The target is a beta-ketoacyl synthase N-terminal domain-containing protein from Streptomycetaceae. The binder is an antibody Fv, numbered sequentially along each chain. Structures and effects on binding alike are computed; nothing here has been measured.

Target: MTPHLPTPDAPPDRATVAEPYLLAHGRWTADGDGPPPAVAGFTGSPFNPSIALAAERCLRQHLRGPLADDGPVVAVVLVSVTGDLDTDRVVAEALDTGRRVPPLLFFQSNPNAVLGHIAARWKLRGPVISLGAGHGAPSATAAALLDDGEAELVLLLTAEPGVSTASLYTHAHPENGTAFS

Starting design: VH: DVQLQESGPSLVKPSQTLSLTCSVTGDSITSDALSWIRKFPGNRLEYMGFVLSDDIIYYNPSLKSRISITRDTSKNQYYLDLNSVTTEDTATYYCANRQLSYWGQGTLVTVSA VL: DIVLTQSPATLSVTPGNSVSLSCRASQSVSNSLHWYQQKSHESPRLLIKYANILQSGIPSRFSGSGSGTDFTLSINSVETEDFGMYFCQQSLRFPETFGGGTKLEIK

Predicted structure:
């Protein structure tokens, strides 16, 4: 279910939170892009390939290639309320009918699998986290990881039916850092 | 493959708005995002801000009350407006891709009465 | 903002000799430090990305080293075409910032 009438959060106040800066952004939409390119090991659903495409579009705008061992620590966070509905449906139907679930579909129903693919491709060596419903603004999770020193950059991925996004964040300067309008 | 070209007036009076256009040619996914940089007399470079796909925009905090970056994707053009200029805004202005690996040739803008 | 301090401000060298240019960051930038060359009346040209990765088309006499706060650009056997300005730039924190430059000139 899409958000219906969210209460708008108050705009960040410069005295309250070190807000992350957005360095890059990527998007996939079913309406705008059509099917995402296939990713080896992920079949039968656009969910994981669309996340990978959004991430690729985002990271290549800022990173100049895969990171080295001495590169910045980049956390990967996926936020998805719905998850991979297409794969979940196929798995549920197989279970309901007593058919064996193909091992590949069981593997790809774990949202961390595509995050591992992205991290391996770009050599991202920070935490890899999947989050579902009940979390606040996704950028607040990125801010927390940056503020705690767990990461120097955060790749924040969102995925819902028909749309996947990627945003690369850095720690904000202590003075009111975001100029996003 | 990708080429960037700045255009606009070379002379602007104090208190006016400096307006520049960056025209992008060539097919490249890296042209989805664009940066504005300026170089002052004395060789100091300043990163001014950038626009990403979906019109997400970030400005250098030192400029955020005066700067506006916009684009027209149908024309492959990006625009910089800098309001209320002073002689201290005299610089060579560049557009570049987000990673700063492709740069336009630059345009000198002099702010003088 | 992360301040990048380049030294020396001017470096005079006889062609054929080797030089090293320094860039020091006010806080760690990991390996997110890049080197540019700018000759008179030209735009900056990327030489080295991520401290030590040579950009395609750049001569192998250029090399980079360092991580964290201390970075070095080395030019082995300087050629006459190498004279000009050299800037370091960090990309870990916004706004991205540049060093004040080192002018490499003929001795």
């Amino acid at each position: 279910m899409t958000p219906h009438l969210p209460t708008p959060d108050a705009p960040p106040d410069r005295a309250t939170v070190a807000e992350p800066y957005l360095l890059a952004h990527g998007r996939w939409t079913a309406d705008g892009d059509g099917p995402p390119p296939a990713v080896a090991g992920f079949t039968g659903s656009p969910f994981n390939p669309s996340i990978a495409l959004a991430a690729e579009r985002c990271l290549r705008q800022h990173l100049r290639g895969p990171l080295a061992d001495d590169g910045p620590v980049v956390a990967v966070v996926l936020v998805s309320v719905t998850g991979d509905l297409d794969t979940d449906r196929v798995v549920a139907e197989a279970l309901d009918t007593g058919r064996r679930v193909p091992p590949l579909l069981f593997f790809q129903s774990n949202p961390n699998a595509v995050l591992g693919h992205i991290a391996a491709r770009w050599k991202l060596r920070g935490p890899v986290i999947s989050l579902g419903a009940g979390h606040g603004a996704p950028s607040a999770t990125a801010a927390a990881l940056l503020d705690d020193g767990e990461a120097e950059l955060v790749l924040l991925l969102t995925a819902e039916p028909g749309v996947s996004t990627a945003s690369l964040y850095t720690h904000a300067h202590p003075e009111n850092g975001t100029a996003f309008s | 493959d990708v080429q960037l070209q700045e255009s606009g007036p070379s002379l602007v009076k104090p208190s006016q708005t400096l307006s520049l256009t960056c025209s992008v040619t060539g097919d490249s996914i890296t042209s989805d995002a664009l940066s504005w940089i300026r170089k002052f007399p004395g060789n100091r470079l300043e990163y001014m801000g950038f626009v990403l796909s979906d019109d997400i925009i970030y400005y250098n905090p030192s400029l955020k009350s005066r700067i506006s970056i916009t684009r027209d994707t149908s024309k492959n053009q990006y625009y910089l407006d800098l309001n209320s200029v002073t002689t201290e805004d005299t610089a060579t202005y560049y557009c570049a891709n987000r990673q700063l690996s492709y740069w336009g040739q630059g345009t000198l803008v002099t702010v003088s009465a | 903002d992360i301040v990048l301090t380049q030294s020396p401000a001017t470096l005079s060298v006889t062609p054929g000799n080797s030089v090293s240019l320094s860039c020091r960051a006010s806080q760690s930038v990991s390996n997110s430090l890049h080197w540019y060359q700018q000759k008179s009346h030209e735009s900056p040209r990327l030489l080295i990305k991520y401290a030590n990765i040579l950009q395609s088309g750049i001569p192998s006499r250029f090399s980079g080293s360092g991580s964290g706060t201390d970075f070095t650009l080395s030019i082995n056997s300087v050629e006459t075409e190498d004279f000009g300005m050299y800037f370091c730039q960090q990309s870990l924190r916004f706004p991205e910032t540049f060093g004040g430059g080192t002018k490499l000139e003929i001795k």

In the starting model, the heavy chain covers the target strand Y21 to H25 and reaches the helix at R60 to H62. Heavy-chain L52 and I56 pack on the strand, Y58 packs there and hydrogen-bonds to the backbone of L22, and R98 and Q99 hydrogen-bond to target backbone. The light chain sits around R64, the loop D70 to P72, and the stretch from E152 to H171. Each round below tests substitutions on the incumbent, the best design so far.

## Round 1: light-chain N31K and L92I

Light-chain N31 hydrogen-bonds to target D70 and packs on D70 and G71. Light-chain L92 packs on P72 and L153, with a backbone hydrogen bond to T170.

Variant N31K plus L92I on the binder: predicted affinity strongly decreased relative to the incumbent, which stays. The model settles on no trustworthy pose, so new contacts cannot be read. Lysine's charge should suit acidic D70, so charge does not explain the loss; its greater bulk may contribute.

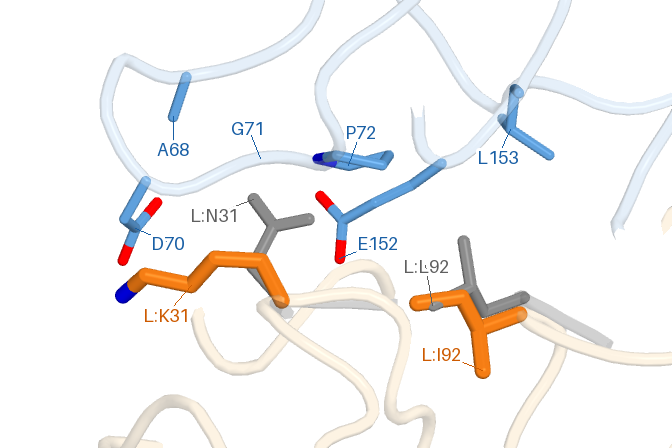
Light-chain N31K and L92I laid onto the earlier pose, with old side chains gray, new ones orange and target residues blue, including D70, P72 and L153. Here and below, any dashes link polar atoms that lie close in one sampled model; only those that persist from model to model count as bonds in the text.

## Round 2: light-chain Y50D and S91D

Light-chain Y50 packs on target L63 and R64 and hydrogen-bonds to the backbone of R64. Light-chain S91 makes a backbone hydrogen bond to H62.

For the Y50D and S91D variant, the predicted affinity flag reads up, and it becomes the incumbent. D50 only grazes R64, while D91 keeps the H62 bond, packs on H62 and forms a salt bridge with R64. Negative charge beside basic R64 probably helps, though the two substitutions are not separated.

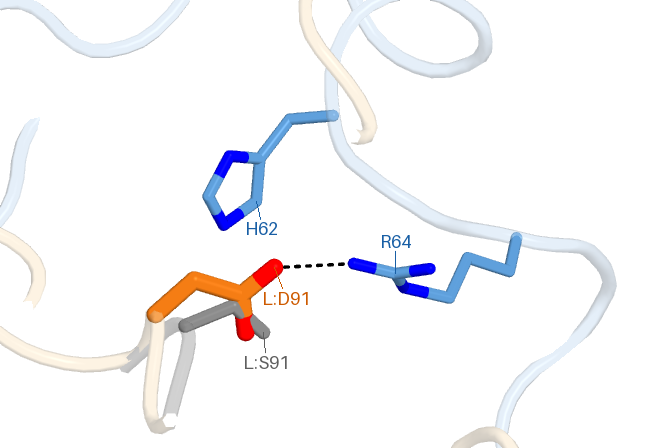
Light-chain S91D beside target H62 and R64.

## Round 3: light-chain D91Y and R93K

Light-chain D91 holds target H62 and R64 as just described. Light-chain R93 hydrogen-bonds to the backbone of E152 and to T170, and packs on H171.

As a result of D91Y and R93K, affinity toward the target is predicted to be lost, by a wide margin; the incumbent stays. No reliable pose emerges. Tyrosine cannot supply the negative charge that pairs with R64, which may be part of the cause.

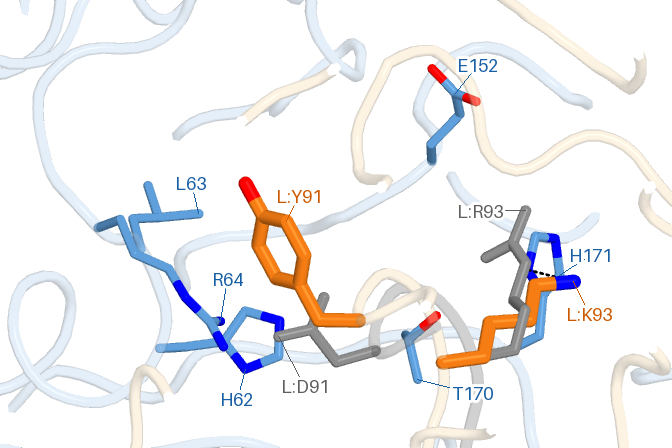
Light-chain D91Y and R93K near target H62, R64, E152, T170 and H171.

## Round 4: heavy-chain Y58F and R98S

Heavy-chain Y58 now packs on target Y21, L22 and A179. Heavy-chain R98 hydrogen-bonds to the backbone of L23 and packs on Q61.

Next to the incumbent, the Y58F and R98S variant is predicted to bind the target much worse, and it is set aside. The new side chains have no dependable placement. Serine is far shorter than arginine and may not reach L23, while phenylalanine lacks tyrosine's hydroxyl.

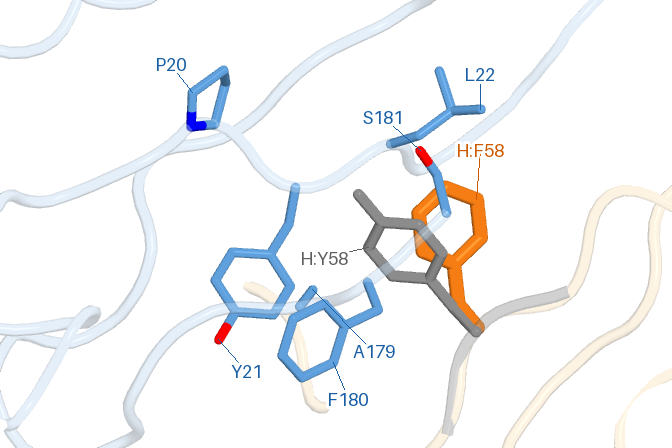
Heavy-chain Y58F laid onto the earlier pose, near target Y21, L22 and A179.

## Round 5: heavy-chain Q99W and light-chain L92Y

Heavy-chain Q99 hydrogen-bonds to the backbone of target R60 and L63, makes a backbone hydrogen bond to R64, and packs on Q61, H62 and R64. Light-chain L92 packs on P72, E152 and L153 and keeps its backbone bond to T170.

Entry for the Q99W and L92Y variant of this binder. Predicted verdict: severely impaired binder. The incumbent stays, and the modelled interface is too uncertain to describe. Tryptophan is bulky and lacks glutamine's amide, so it is a poor substitute where the side chain bonds to backbone.

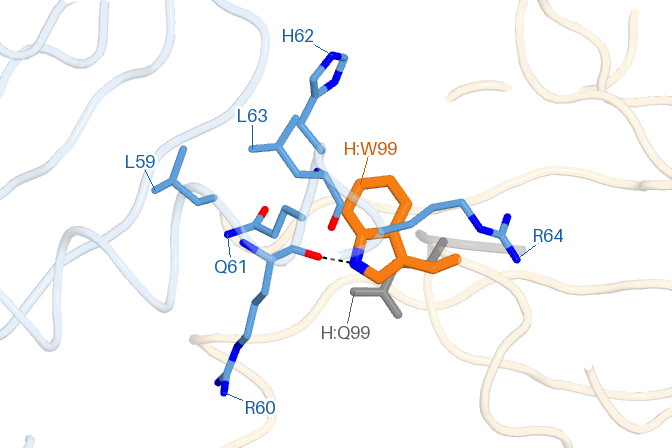
Heavy-chain Q99W near target R60, Q61, H62, L63 and R64.

## Round 6: light-chain S30H and H34W

Light-chain S30 packs on target P72 and hydrogen-bonds to E152. Light-chain H34 hydrogen-bonds to R64 and packs on it.

According to the prediction, S30H and H34W make the binder far worse at holding the target, so the incumbent is unchanged. Again no pose can be trusted. Both replacements are larger than the originals, and crowding is a plausible cause.

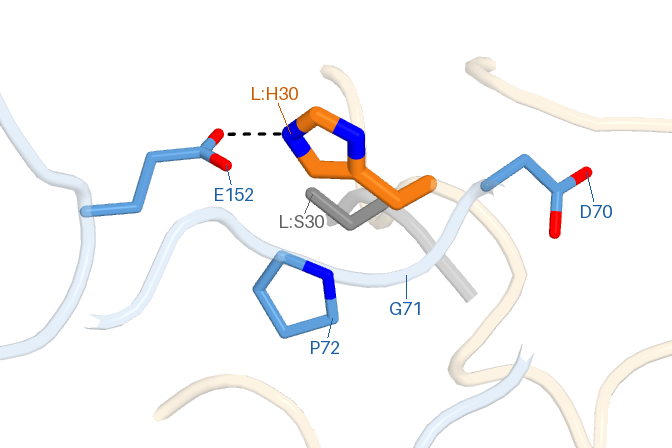
Light-chain S30H near target D70, G71, P72 and E152.

## Round 7: light-chain S30G and N31R

Light-chain S30 has the P72 and E152 contacts above. Light-chain N31 now holds target D70 through both a backbone-to-backbone hydrogen bond and a side-chain one, and packs on D70 and G71.

Variant S30G plus N31R on the binder: predicted affinity greatly decreased relative to the incumbent, which is kept. The new contacts are unresolved. Glycine has no side chain to replace serine's contacts, and arginine is much larger than asparagine; either could matter.

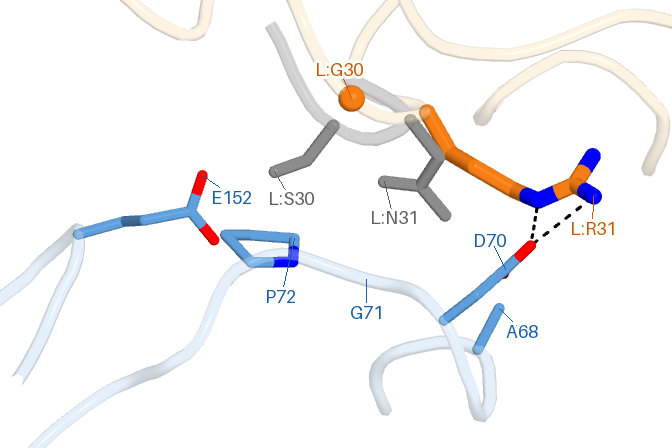
Light-chain N31R and S30G near target D70, G71, P72 and E152.

## Round 8: light-chain N31K and R93Q

N31K returns with a different partner. Light-chain N31 still holds target D70 and G71, and light-chain R93 still bonds to E152 backbone and T170 while packing on H171.

For the N31K and R93Q variant, the predicted affinity flag reads down, and steeply. The incumbent remains, and no firm pose is available. Glutamine is shorter than arginine and uncharged, so it may not span the same contacts.

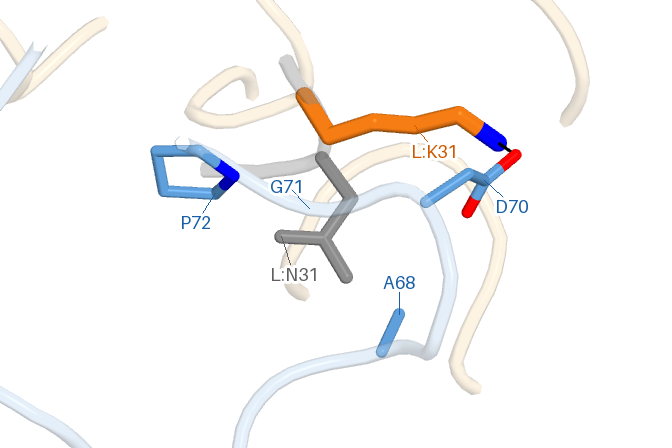
Light-chain N31K near target A68, D70, G71 and P72.

## Round 9: heavy-chain A33G and Y58T

Heavy-chain A33 makes only slight contact with target Q61. Heavy-chain Y58 packs on Y21, L22 and A179.

As a result of A33G and Y58T, affinity toward the target is predicted to be gained, and this variant becomes the incumbent. G33 has no steady contact, but T58 hydrogen-bonds to the backbone of L22. Heavy-chain P61 now packs on Y21 and light-chain F94 on L23, while the salt bridge from heavy-chain D54 to R27 disappears. A small polar side chain seems to suit position 58, although A33G may share the credit.

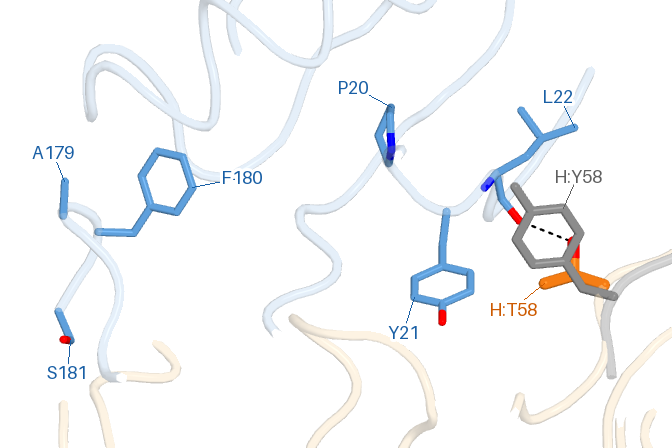
Heavy-chain Y58T near target Y21, L22 and A179.

## Round 10: light-chain L92F and F94K

Light-chain L92 packs on target P72, E152 and L153, with its backbone bonded to T170. Light-chain F94 packs on Y21 and L23.

Next to the incumbent, the L92F and F94K variant is predicted to bind the target much worse, and the incumbent stands. The pose shifts: F92 still packs on P72 and L153, but its backbone bonds to H62 instead of T170, and K94 has only faint contacts. Heavy-chain F50 loses L23, and L52 loses A24 and H25. New hydrogen bonds from heavy-chain R98 and light-chain N52 and R93 do not compensate. Charged lysine is likely a poor match for the largely nonpolar patch at Y21 and L23.

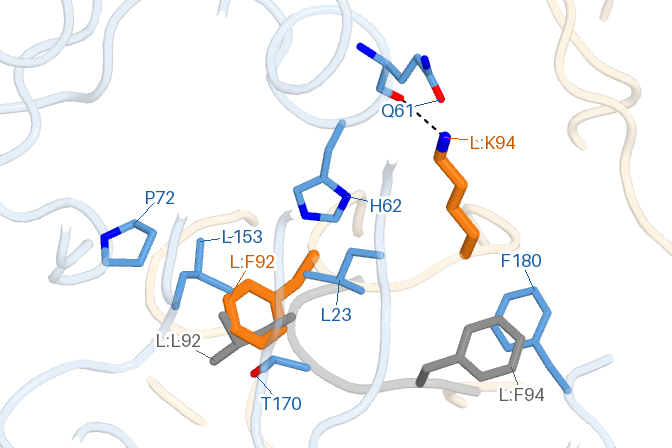
Light-chain L92F and F94K near target L23, H62, P72, L153 and T170.

## Round 11: light-chain Q27V and L92Q

Light-chain Q27 has no steady target contact. Light-chain L92 fills its usual place against target P72, E152 and L153.

Entry for the Q27V and L92Q variant of this binder. Predicted verdict: heavily impaired binder. The incumbent holds, and the contacts cannot be resolved. A polar amide is probably less at home than leucine against P72 and L153.

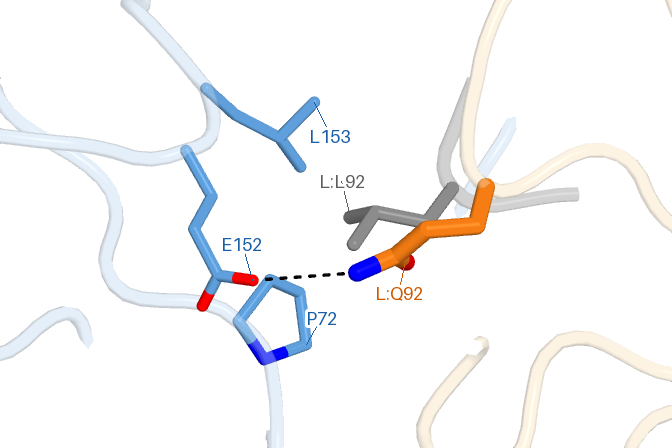
Light-chain L92Q near target P72, E152 and L153.

## Round 12: heavy-chain T58L and light-chain F94D

Heavy-chain T58 hydrogen-bonds to the backbone of target L22. Light-chain F94 packs on Y21 and L23.

According to the prediction, T58L and F94D make the binder far worse at holding the target; the incumbent stays. L58 packs on Y21 but cannot hydrogen-bond through its side chain. D94 packs on Y21 and H173 and hydrogen-bonds to H173 backbone and N176, yet light-chain R93 loses its bonds to E152 and T170. The loss of a polar group at 58 may matter, but the pair leaves this open.

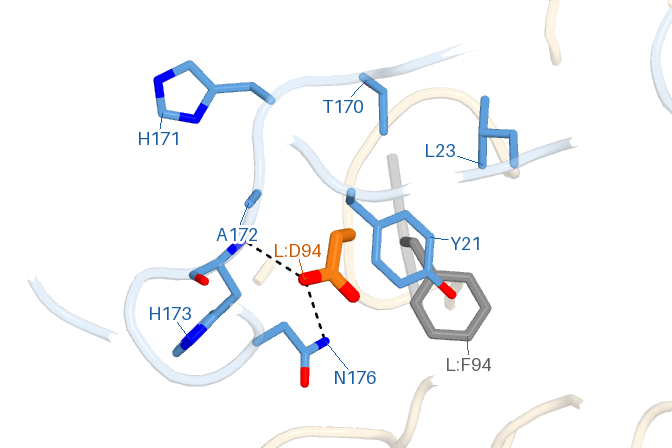
Light-chain F94D near target Y21, L23, H173 and N176.

## Round 13: light-chain S30G and S32D

Light-chain S30 now packs on target P72 only, and light-chain S32 just grazes P72.

Variant S30G plus S32D on the binder: predicted affinity sharply decreased relative to the incumbent, which is retained. G30 touches nothing steadily. Light-chain D32 packs on R64, but the pose shifts, costing the heavy-chain D32 salt bridge with R60, a Q99 bond to R60 backbone, and the light-chain N31 backbone bond to D70. Light-chain K49 also ends up close to the like-charged R64. Added negative charge near R64 evidently does not offset these changes in the model.

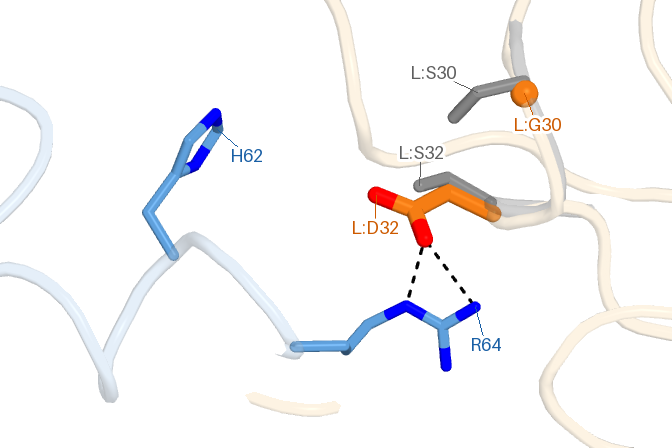
Light-chain S30G and S32D, with the old binder laid onto the new pose, near target H62 and R64.

## Round 14: heavy-chain F50I and light-chain S28M

Heavy-chain F50 packs on target L23. Light-chain S28 makes marginal contact with E152.

For the F50I and S28M variant, the predicted affinity flag reads down, by a large margin, leaving the incumbent in place. No pose is clear enough to interpret. Isoleucine is nonpolar but smaller than phenylalanine and not aromatic, so it may cover L23 less well.

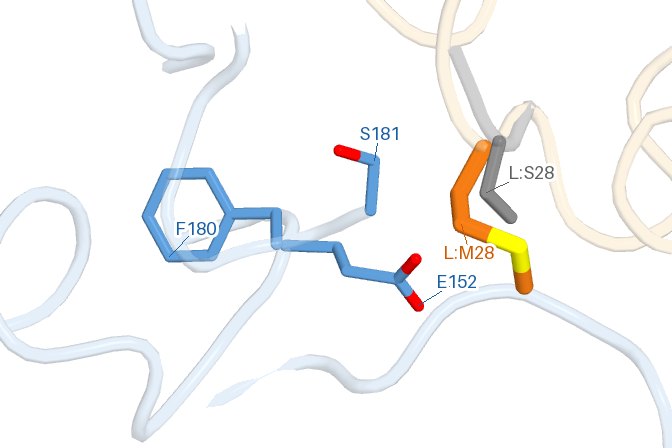
Light-chain S28M laid onto the earlier pose, near target E152, F180 and S181.

## Round 15: light-chain S28H and H34E

Light-chain S28 lightly touches target E152, while light-chain H34 hydrogen-bonds to and packs on R64.

As a result of S28H and H34E, affinity toward the target is predicted to be lost, and the incumbent stays. H28 touches E152 as lightly as before, and E34 has no steady contact. Around R64, heavy-chain Q99, light-chain K49 and the D91 salt bridge all lose their hold; light-chain S67 gains a bond to D70. Opposite charge alone apparently does not secure R64 from position 34.

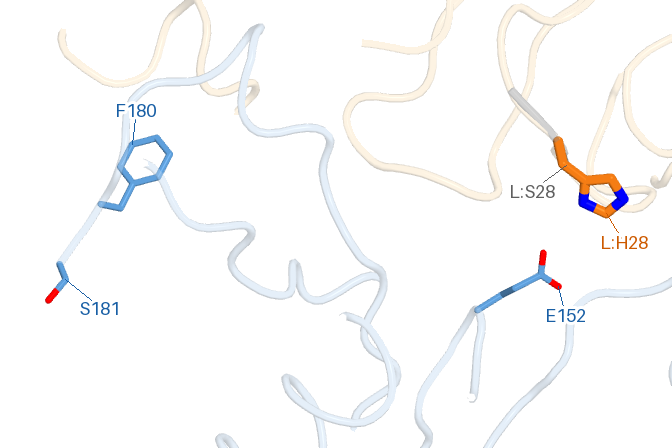
Light-chain S28H near target E152, F180 and S181.

## Round 16: light-chain N31Y and R93A

Light-chain N31 holds target D70 and G71. Light-chain R93 bonds to E152 backbone and T170 and packs on H171.

Next to the incumbent, the N31Y and R93A variant is predicted to bind the target much worse, and it is not carried forward. The interface has no reliable model. Alanine removes arginine's long polar side chain, and with it any side-chain hydrogen bonds.

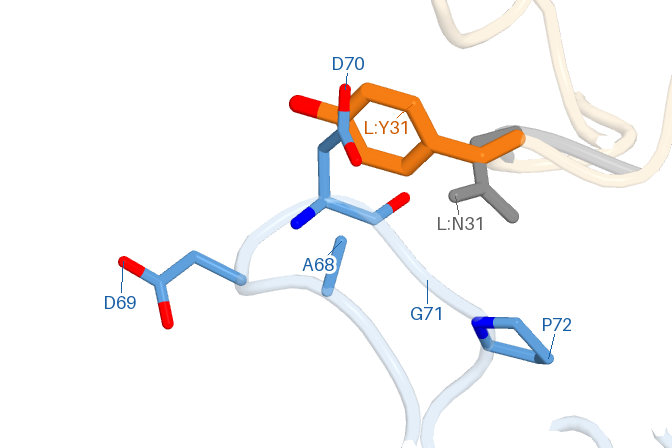
Light-chain N31Y laid onto the earlier pose, near target D70, G71 and P72.

## Round 17: heavy-chain S31W and R98N

Heavy-chain S31 touches target R60 and Q61 only weakly, while heavy-chain R98 hydrogen-bonds to the backbone of L23.

Entry for the S31W and R98N variant of this binder. Predicted verdict: impaired binder. The incumbent stays. Neither W31 nor N98 finds a steady contact. Asparagine is shorter than arginine, which may explain the missing bond to L23.

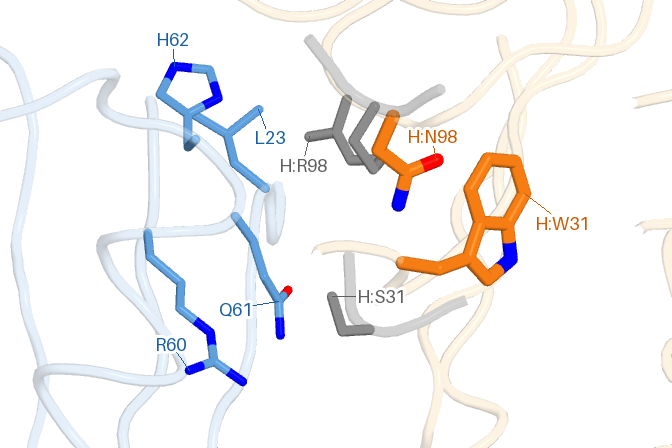
Heavy-chain R98N and S31W near target L23, R60, Q61 and H62.

## The best design and what the target wants

The overall best is the round 9 design, carrying heavy-chain A33G and Y58T with light-chain Y50D and S91D. It is predicted to bind far better than the starting design.

Final design: VH: DVQLQESGPSLVKPSQTLSLTCSVTGDSITSDGLSWIRKFPGNRLEYMGFVLSDDIITYNPSLKSRISITRDTSKNQYYLDLNSVTTEDTATYYCANRQLSYWGQGTLVTVSA VL: DIVLTQSPATLSVTPGNSVSLSCRASQSVSNSLHWYQQKSHESPRLLIKDANILQSGIPSRFSGSGSGTDFTLSINSVETEDFGMYFCQQDLRFPETFGGGTKLEIK

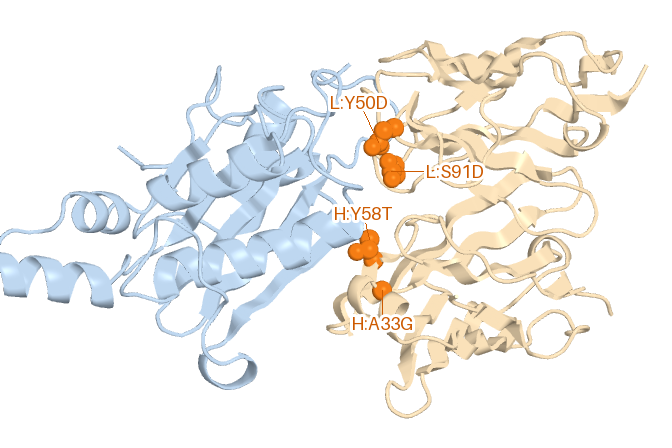
The whole final complex, target pale blue and binder pale orange, with side chains that differ from the start as orange spheres.

Every round pairs two substitutions, so these lessons describe what the predictions favor, not proven single effects.

On the heavy chain, they favor a small polar residue at 58 that can bond to L22 backbone; phenylalanine and leucine there both accompany large losses. R98 and Q99 are best kept for their reach to the backbone of L23, R60 and Q61, and aromatic F50 for packing on L23.

On the light chain, they favor an acid at 91 to pair with R64, and H34 retained beside it. Extra acids near R64 are no sure gain, as H34E and S32D show. N31 looks best left as a compact polar residue facing D70, since lysine, arginine and tyrosine all appear in losing pairs. S30 also looks best kept small, but not reduced to glycine.

L92 should stay leucine against P72 and L153: isoleucine, tyrosine, phenylalanine and glutamine all coincide with large losses. R93 should stay arginine, because even lysine does not rescue its pair. F94 should remain aromatic against Y21 and L23, with charged replacements avoided.